# Mutating an antibody Fv against a putative phage tail protein

This site poses a mixed chemical problem: a binder must cover a largely nonpolar helical surface while satisfying the exposed backbone and charged side chains of neighboring strands. The target is a putative tail protein from unclassified Caudoviricetes.

Target sequence: MKSKTITLPQPMMIDGKEQAEITINEPNIAAMQGLEMSGIIRGDITQLMILIPKITEISSADLNKISFANMAALSLGVTGFLG

Starting Fv: VH: QVQLQESGPGLVKPSETLSLTCTVSGGSISNSLYFWGWIRQPPGKGLEWIGSIYYNGYKFYNPSLKSRVTISVDTSKNQFSLKMNSMTAADTAVYYCARQRADEIGGKIFMGPGYADYWGQGTLVTVSS VL: QSALTQPPSVSGAPGQRVAISCTGSSANIGPDTGVHWYQQLPRTAPKLLIYGNDERPSGVPDRFSGSQSGTSASLVITGLQPEDEADYFCQSDVKSTYSAVFGTGTKVTVL

Backbone model:
Amino acid sequence: MKSKTITLPQPMMIDGKEQAEITINEPNIAAMQGLEMSGIIRGDITQLMILIPKITEISSADLNKISFANMAALSLGVTGFLG
Amino acid sequence: QVQLQESGPGLVKPSETLSLTCTVSGGSISNSLYFWGWIRQPPGKGLEWIGSIYYNGYKFYNPSLKSRVTISVDTSKNQFSLKMNSMTAADTAVYYCARQRADEIGGKIFMGPGYADYWGQGTLVTVSS
Amino acid sequence: QSALTQPPSVSGAPGQRVAISCTGSSANIGPDTGVHWYQQLPRTAPKLLIYGNDERPSGVPDRFSGSQSGTSASLVITGLQPEDEADYFCQSDVKSTYSAVFGTGTKVTVL
Repeated sequence: MKSKTITLPQPMMIDGKEQAEITINEPNIAAMQGLEMSGIIRGDITQLMILIPKITEISSADLNKISFANMAALSLGVTGFLG
Repeated sequence: QVQLQESGPGLVKPSETLSLTCTVSGGSISNSLYFWGWIRQPPGKGLEWIGSIYYNGYKFYNPSLKSRVTISVDTSKNQFSLKMNSMTAADTAVYYCARQRADEIGGKIFMGPGYADYWGQGTLVTVSS
Repeated sequence: QSALTQPPSVSGAPGQRVAISCTGSSANIGPDTGVHWYQQLPRTAPKLLIYGNDERPSGVPDRFSGSQSGTSASLVITGLQPEDEADYFCQSDVKSTYSAVFGTGTKVTVL
């Protein structure tokens, strides 16, 4: 399974450890269920909030508190697989 | 297919504010692959990056210009804009807008403006009384 | 302030090889950053020539190549042609400030 890392402008706590990088796994058909590739590429926040927890170590709860800077990084990293 | 076009005044008086708009056609500015940037070039001199913006409003500025620069995006008009306060003769330059992509080296993507793969044709802004 | 230094000019005869250096510091050129190159023909906008140290966009001839080692990068033009007479700029990012920095520029003259 392919993966990429993305640097975070603002390090965040994951499992009690501060991380400045996030590993993003290539989405498969199961991860994309109910989602549209065009929606992810457009940066649709509803679809990204569903996809990101399925392909990263970030929980939905932590994602709900994310900064705009870090959300930009995650959006960029995820779309890099699709583009 | 993507085209960028700068618009705004060609003449600005000292101490006034420059306001430029870049119109994107042939593609959507609401696109999570790209940053949208402003770069300038004084006549006969080199290139200087001013700042860049992501479609969600996240932005970076050149530290030496940050205090007088504002970049904004309007996704409904497919446009992004530059405002630069307190213009002086040293700000006389051709101003370019550009589409940019972040660096990816060895499977690692770095947040930052990255490289400009499409440029507008540029607009000369002269600061003179 | 320019953080990337380039020679002001280089020249070569048609068919020759020229190289343009781009010198930075650990703050802006290293293993985790790409160096990009732009060609600017007279009175035109810059055009992307090389990105990510050595990648060529579609439509750029393979006689243009790039490399990066240490805190420096190089653009090489082989088989120099009259239409290669232009200004060339390198660019990288400054990681600590998330900013782009360009080189000082090099004029290539074809003799």

Structures and outcomes here are all computed, and none is measured. Numbering runs sequentially along each chain, without an antibody scheme. Each design is built on and compared with the baseline, the best design so far.

## Heavy S32W and Y55Q

In CDR-H1, heavy S32 hydrogen-bonds to target T79 and the I40 and I41 backbone, and rests against S75. In CDR-H2, heavy Y55 contacts target G43 and bonds to its backbone. In the double mutant, predicted binding is greatly diminished. No reliable pose emerges. Tryptophan may crowd the helices, but the two effects cannot be separated.

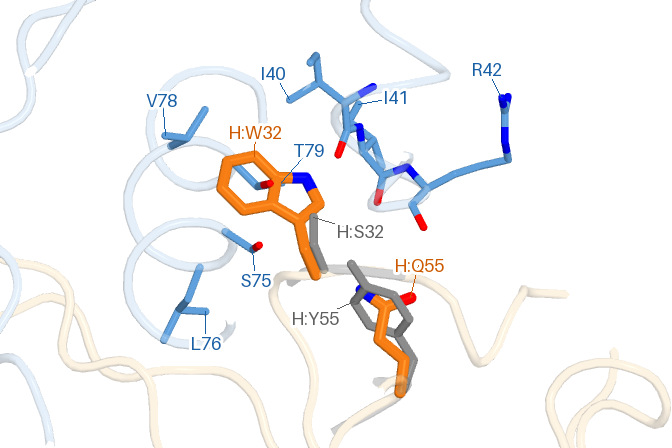
Heavy S32W and Y55Q overlaid on the baseline pose near target I41 and T79, with old side chains gray, new ones orange and target residues blue. These views use one predicted model apiece and draw its polar contacts as dashes; the text counts only contacts that most of the models share.

## Heavy S32R

Arginine replaces the same serine, between target I40, I41, S75 and T79. Introduced alone, S32R is a major setback for predicted binding. The complex cannot be placed confidently, suggesting too little room for a long, charged side chain.

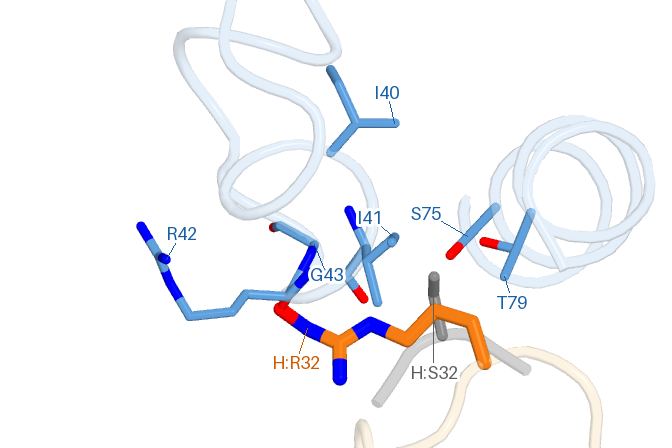
Heavy S32R beside target I40, I41, S75 and T79.

## Heavy S32A

Alanine removes the hydroxyl from this serine, which bonds to target I40, I41 and T79. Carrying S32A, the Fv is expected to attach more firmly, and it becomes the baseline. Heavy A32 uses its backbone to bond with target I41 and T79, and packs against T79. Small size apparently matters more here than the hydroxyl, which is costly to strip of water.

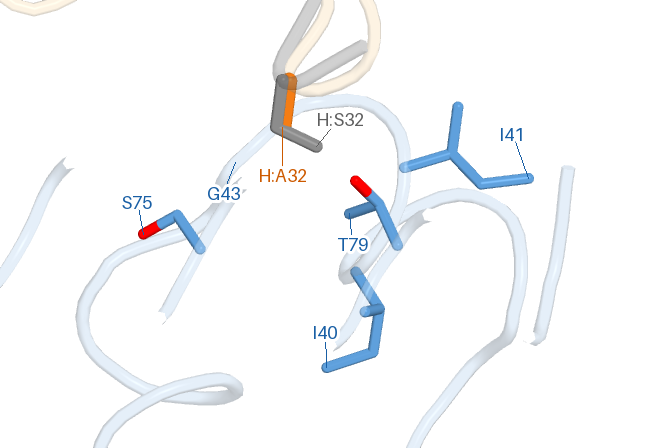
Heavy S32A among target I41, S75 and T79.

## Heavy L33R

Heavy L33, in CDR-H1, lies against target T79 and G83. Following L33R, the modelled complex is more stable, and the mutation is kept. Arginine still touches target T79 and adds a hydrogen bond to the G83 backbone. Its hydrocarbon stem probably stands in for leucine while its tip supplies a polar partner.

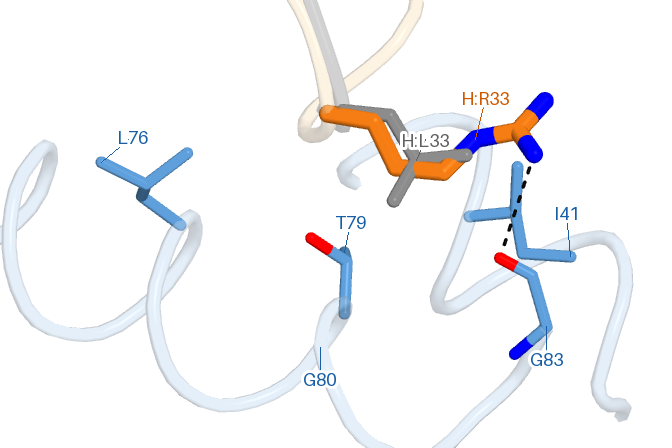
Heavy L33R near target T79 and G83.

## Heavy S30Y

Heavy S30, in CDR-H1, hydrogen-bonds to the backbone of target R42. The S30Y variant is predicted to lose affinity. Tyrosine leans on R42 without that bond, and ring contact seems a poor substitute.

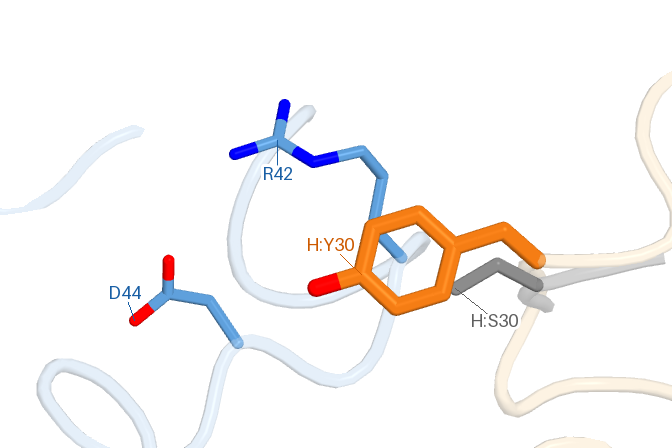
Heavy S30Y with target R42 and D44.

## Heavy Y54W

Heavy Y54, in CDR-H2, covers target A72 and S75 and bonds to the L76 backbone. The Y54W variant is computed to bind far less tightly than the baseline. Its pose is uncertain. The larger indole may fit this helix poorly, and it lacks tyrosine's hydroxyl.

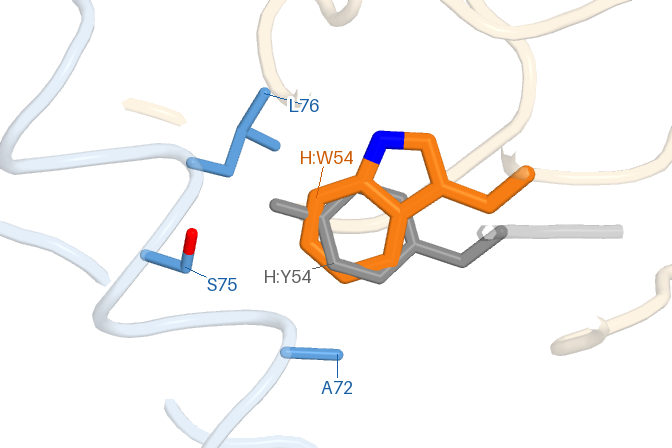
Heavy Y54W with target A72, S75 and L76.

## Heavy R33L and I109P

Heavy R33 contacts target T79 and G83. Heavy I109, in CDR-H3, pairs its backbone with target T5 and T7 and nestles against I6, L76 and G77. With both mutations, predicted binding is sharply diminished, and no dependable pose results. Proline lacks the amide hydrogen used in strand pairing, a likely cause, although the reversion also undoes an earlier gain.

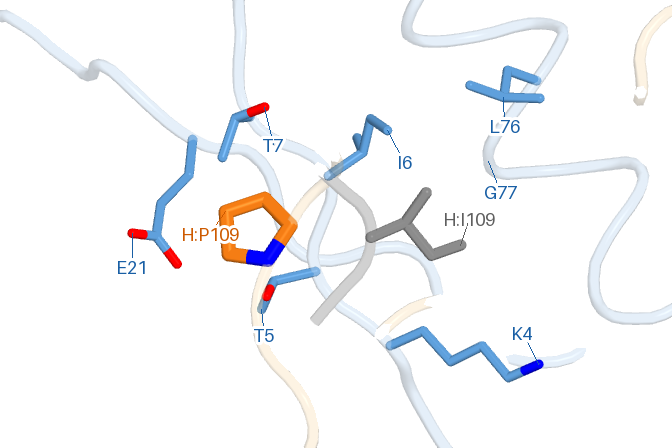
Heavy I109P overlaid on the baseline pose beside target T5, I6 and T7.

## Heavy N31D

Heavy N31, in CDR-H1, only grazes target I41 and R42. Introduced into the baseline, N31D is neutral for predicted binding and is not kept. Aspartate brushes I41 and forms no salt bridge with R42, so the position seems peripheral.

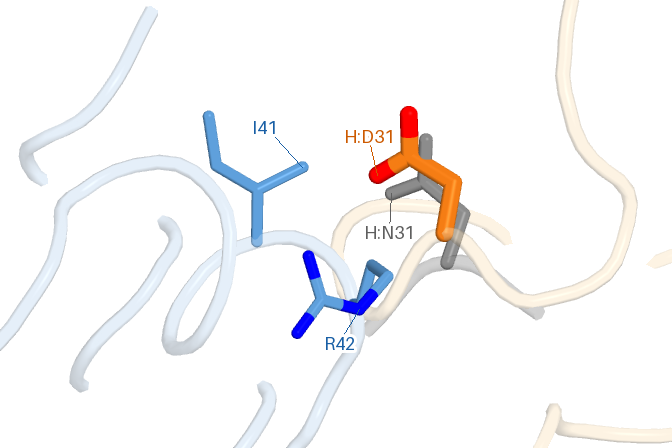
Heavy N31D near target I41 and R42.

## Heavy R33W and Y54E

Heavy R33 meets target T79 and G83, while heavy Y54 engages target A72, S75 and L76. Carrying both mutations, the Fv is expected to attach much less firmly. No clear binding arrangement emerges. Trading a ring for a carboxylate on a mostly nonpolar helix is plausibly costly, but tryptophan may contribute too.

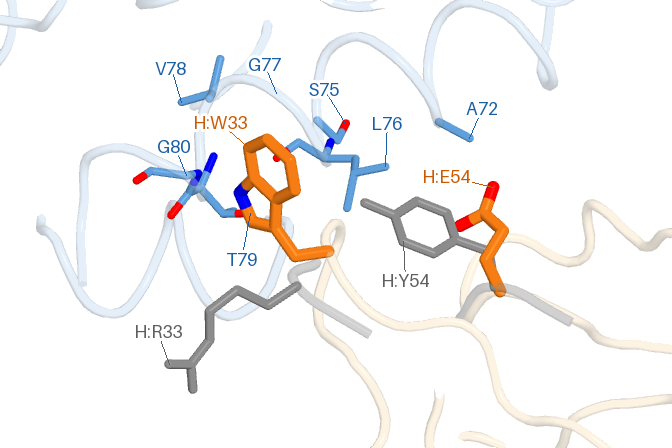
Heavy R33W and Y54E overlaid on the baseline pose along target A72, L76 and T79.

## Heavy A32Q

Heavy A32 shares a backbone hydrogen bond with target I41 and now touches S75. Following A32Q, the modelled complex is far less stable. Glutamine keeps both contacts and adds bonds to the target G43 and S75 backbone, so the contacts do not explain the loss. Crowding would fit the results with arginine and tryptophan here.

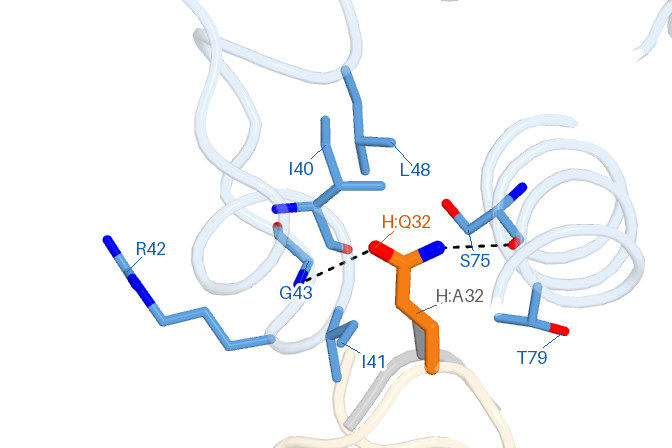
Heavy A32Q among target I41, G43, S75 and T79.

## Heavy F110Y and M111F

In CDR-H3, heavy F110 rests on target T7. Heavy M111 bonds to T7 through its backbone and contacts target P9, A72 and A73. The double variant is predicted to gain considerable affinity and becomes the baseline. Those contacts persist, and heavy F111 also reaches target L76. A rigid ring may better fill the nonpolar space between strand and helix, though neither mutation is tested alone.

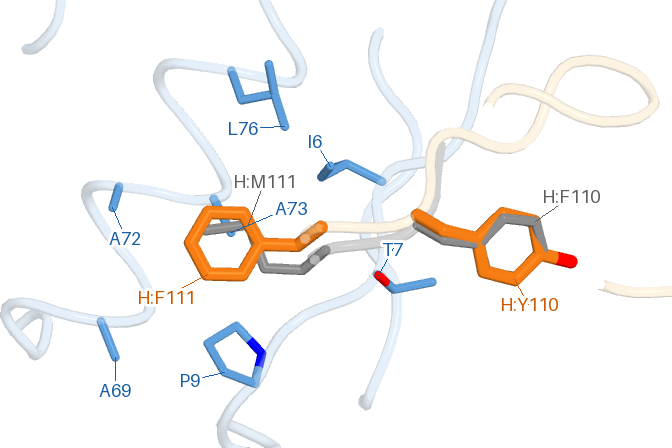
Heavy F110Y and M111F with target T7, P9, A73 and L76.

## Heavy R33L and F111A

Heavy R33 touches target T79, while heavy F111 bonds to target T7 and spans P9, A72, A73 and L76. This variant is computed to bind far less tightly than the baseline. Leucine touches target T79 and G83, but alanine retains only A73. An emptied hydrophobic pocket is a likely cause, with the reversion possibly adding to it.

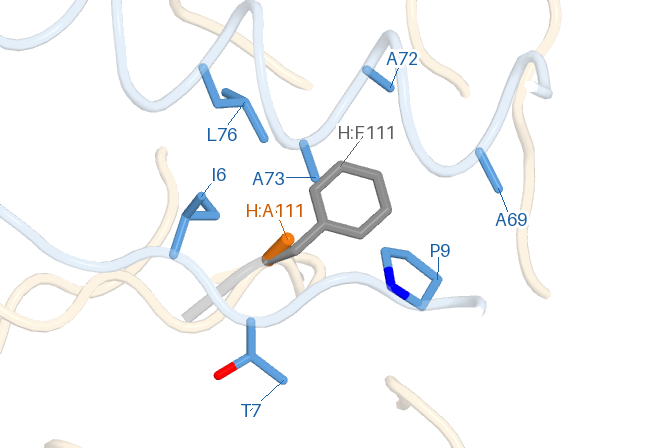
Heavy F111A facing target P9, A72, A73 and L76.

## Heavy K108R

Heavy K108, in CDR-H3, lies along target T7 and forms a salt bridge with E21. In the K108R mutant, predicted binding is diminished. Arginine hydrogen-bonds to T7 but loses the bridge, and heavy I109 and F111 lose their backbone bonds to target T7. Despite equal charge, the broader tip appears to disturb strand pairing.

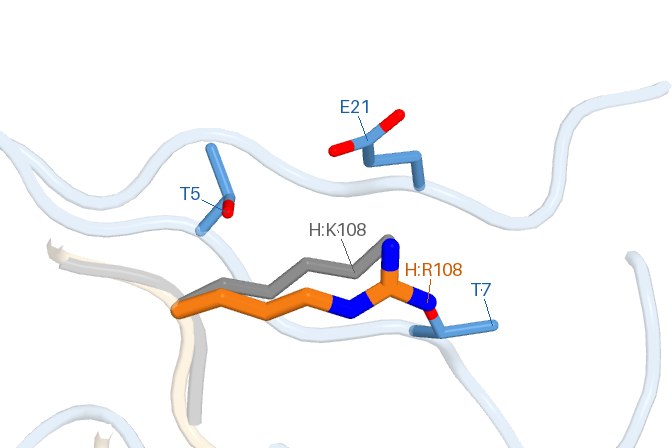
Heavy K108R near target T7 and E21.

## Heavy N56K

Heavy N56, in CDR-H2, sits against target F68. Introducing N56K is a neutral change for predicted binding, so the baseline stands. Lysine only skims target I45 and F68, and its charge can probably stay in solvent.

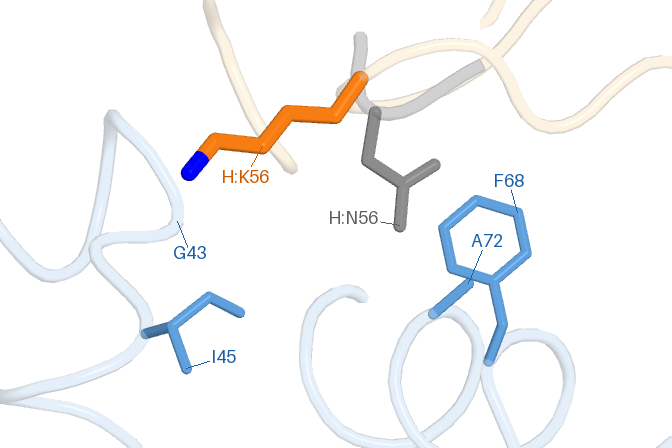
Heavy N56K near target I45 and F68.

## Heavy N31I

Isoleucine replaces heavy N31, which has only glancing contact with target I41 and R42. Carrying N31I, the Fv is expected to attach about as firmly, and the mutation is not kept. Isoleucine packs against target I41, but heavy S30 loses its bond to target R42. Gains and losses may cancel at this tolerant position.

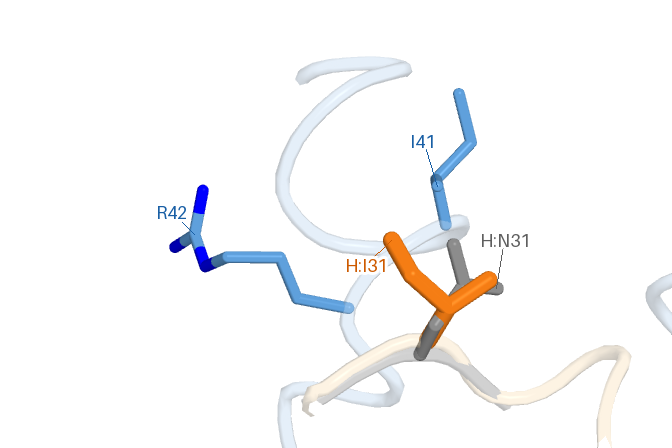
Heavy N31I beside target I41 and R42.

## The resulting Fv

The best design carries heavy S32A, L33R, F110Y and M111F. It is predicted to bind far better than the start, with a confidently modelled interface.

Its sequence: VH: QVQLQESGPGLVKPSETLSLTCTVSGGSISNARYFWGWIRQPPGKGLEWIGSIYYNGYKFYNPSLKSRVTISVDTSKNQFSLKMNSMTAADTAVYYCARQRADEIGGKIYFGPGYADYWGQGTLVTVSS VL: QSALTQPPSVSGAPGQRVAISCTGSSANIGPDTGVHWYQQLPRTAPKLLIYGNDERPSGVPDRFSGSQSGTSASLVITGLQPEDEADYFCQSDVKSTYSAVFGTGTKVTVL

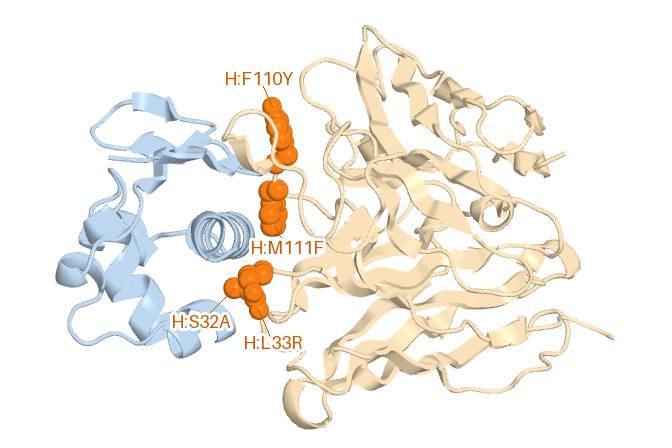
The whole final complex, with the target pale blue, the Fv pale orange and the mutated side chains as orange spheres.

## What this target wants

The predictions favor a heavy-chain interface that joins strand pairing to helix packing. In CDR-H3, they favor heavy G107 and I109 pairing with the target strand at T5 and T7, and lysine at heavy 108 opposite target E21. A large nonpolar side chain suits heavy 111, with phenylalanine, alongside heavy Y110, faring best.

Along the helices, they favor serine at heavy 30, a very small residue at heavy 32, arginine at heavy 33 and tyrosine at heavy 54. Heavy 31 and 56 tolerate the mutations tried, without benefit.

On the heavy chain, the predictions argue against bulk at 30 or 32, replacing Y54, and arginine at 108. Proline at 109 and alanine at 111 also look unfavorable, though that evidence comes only from double mutants.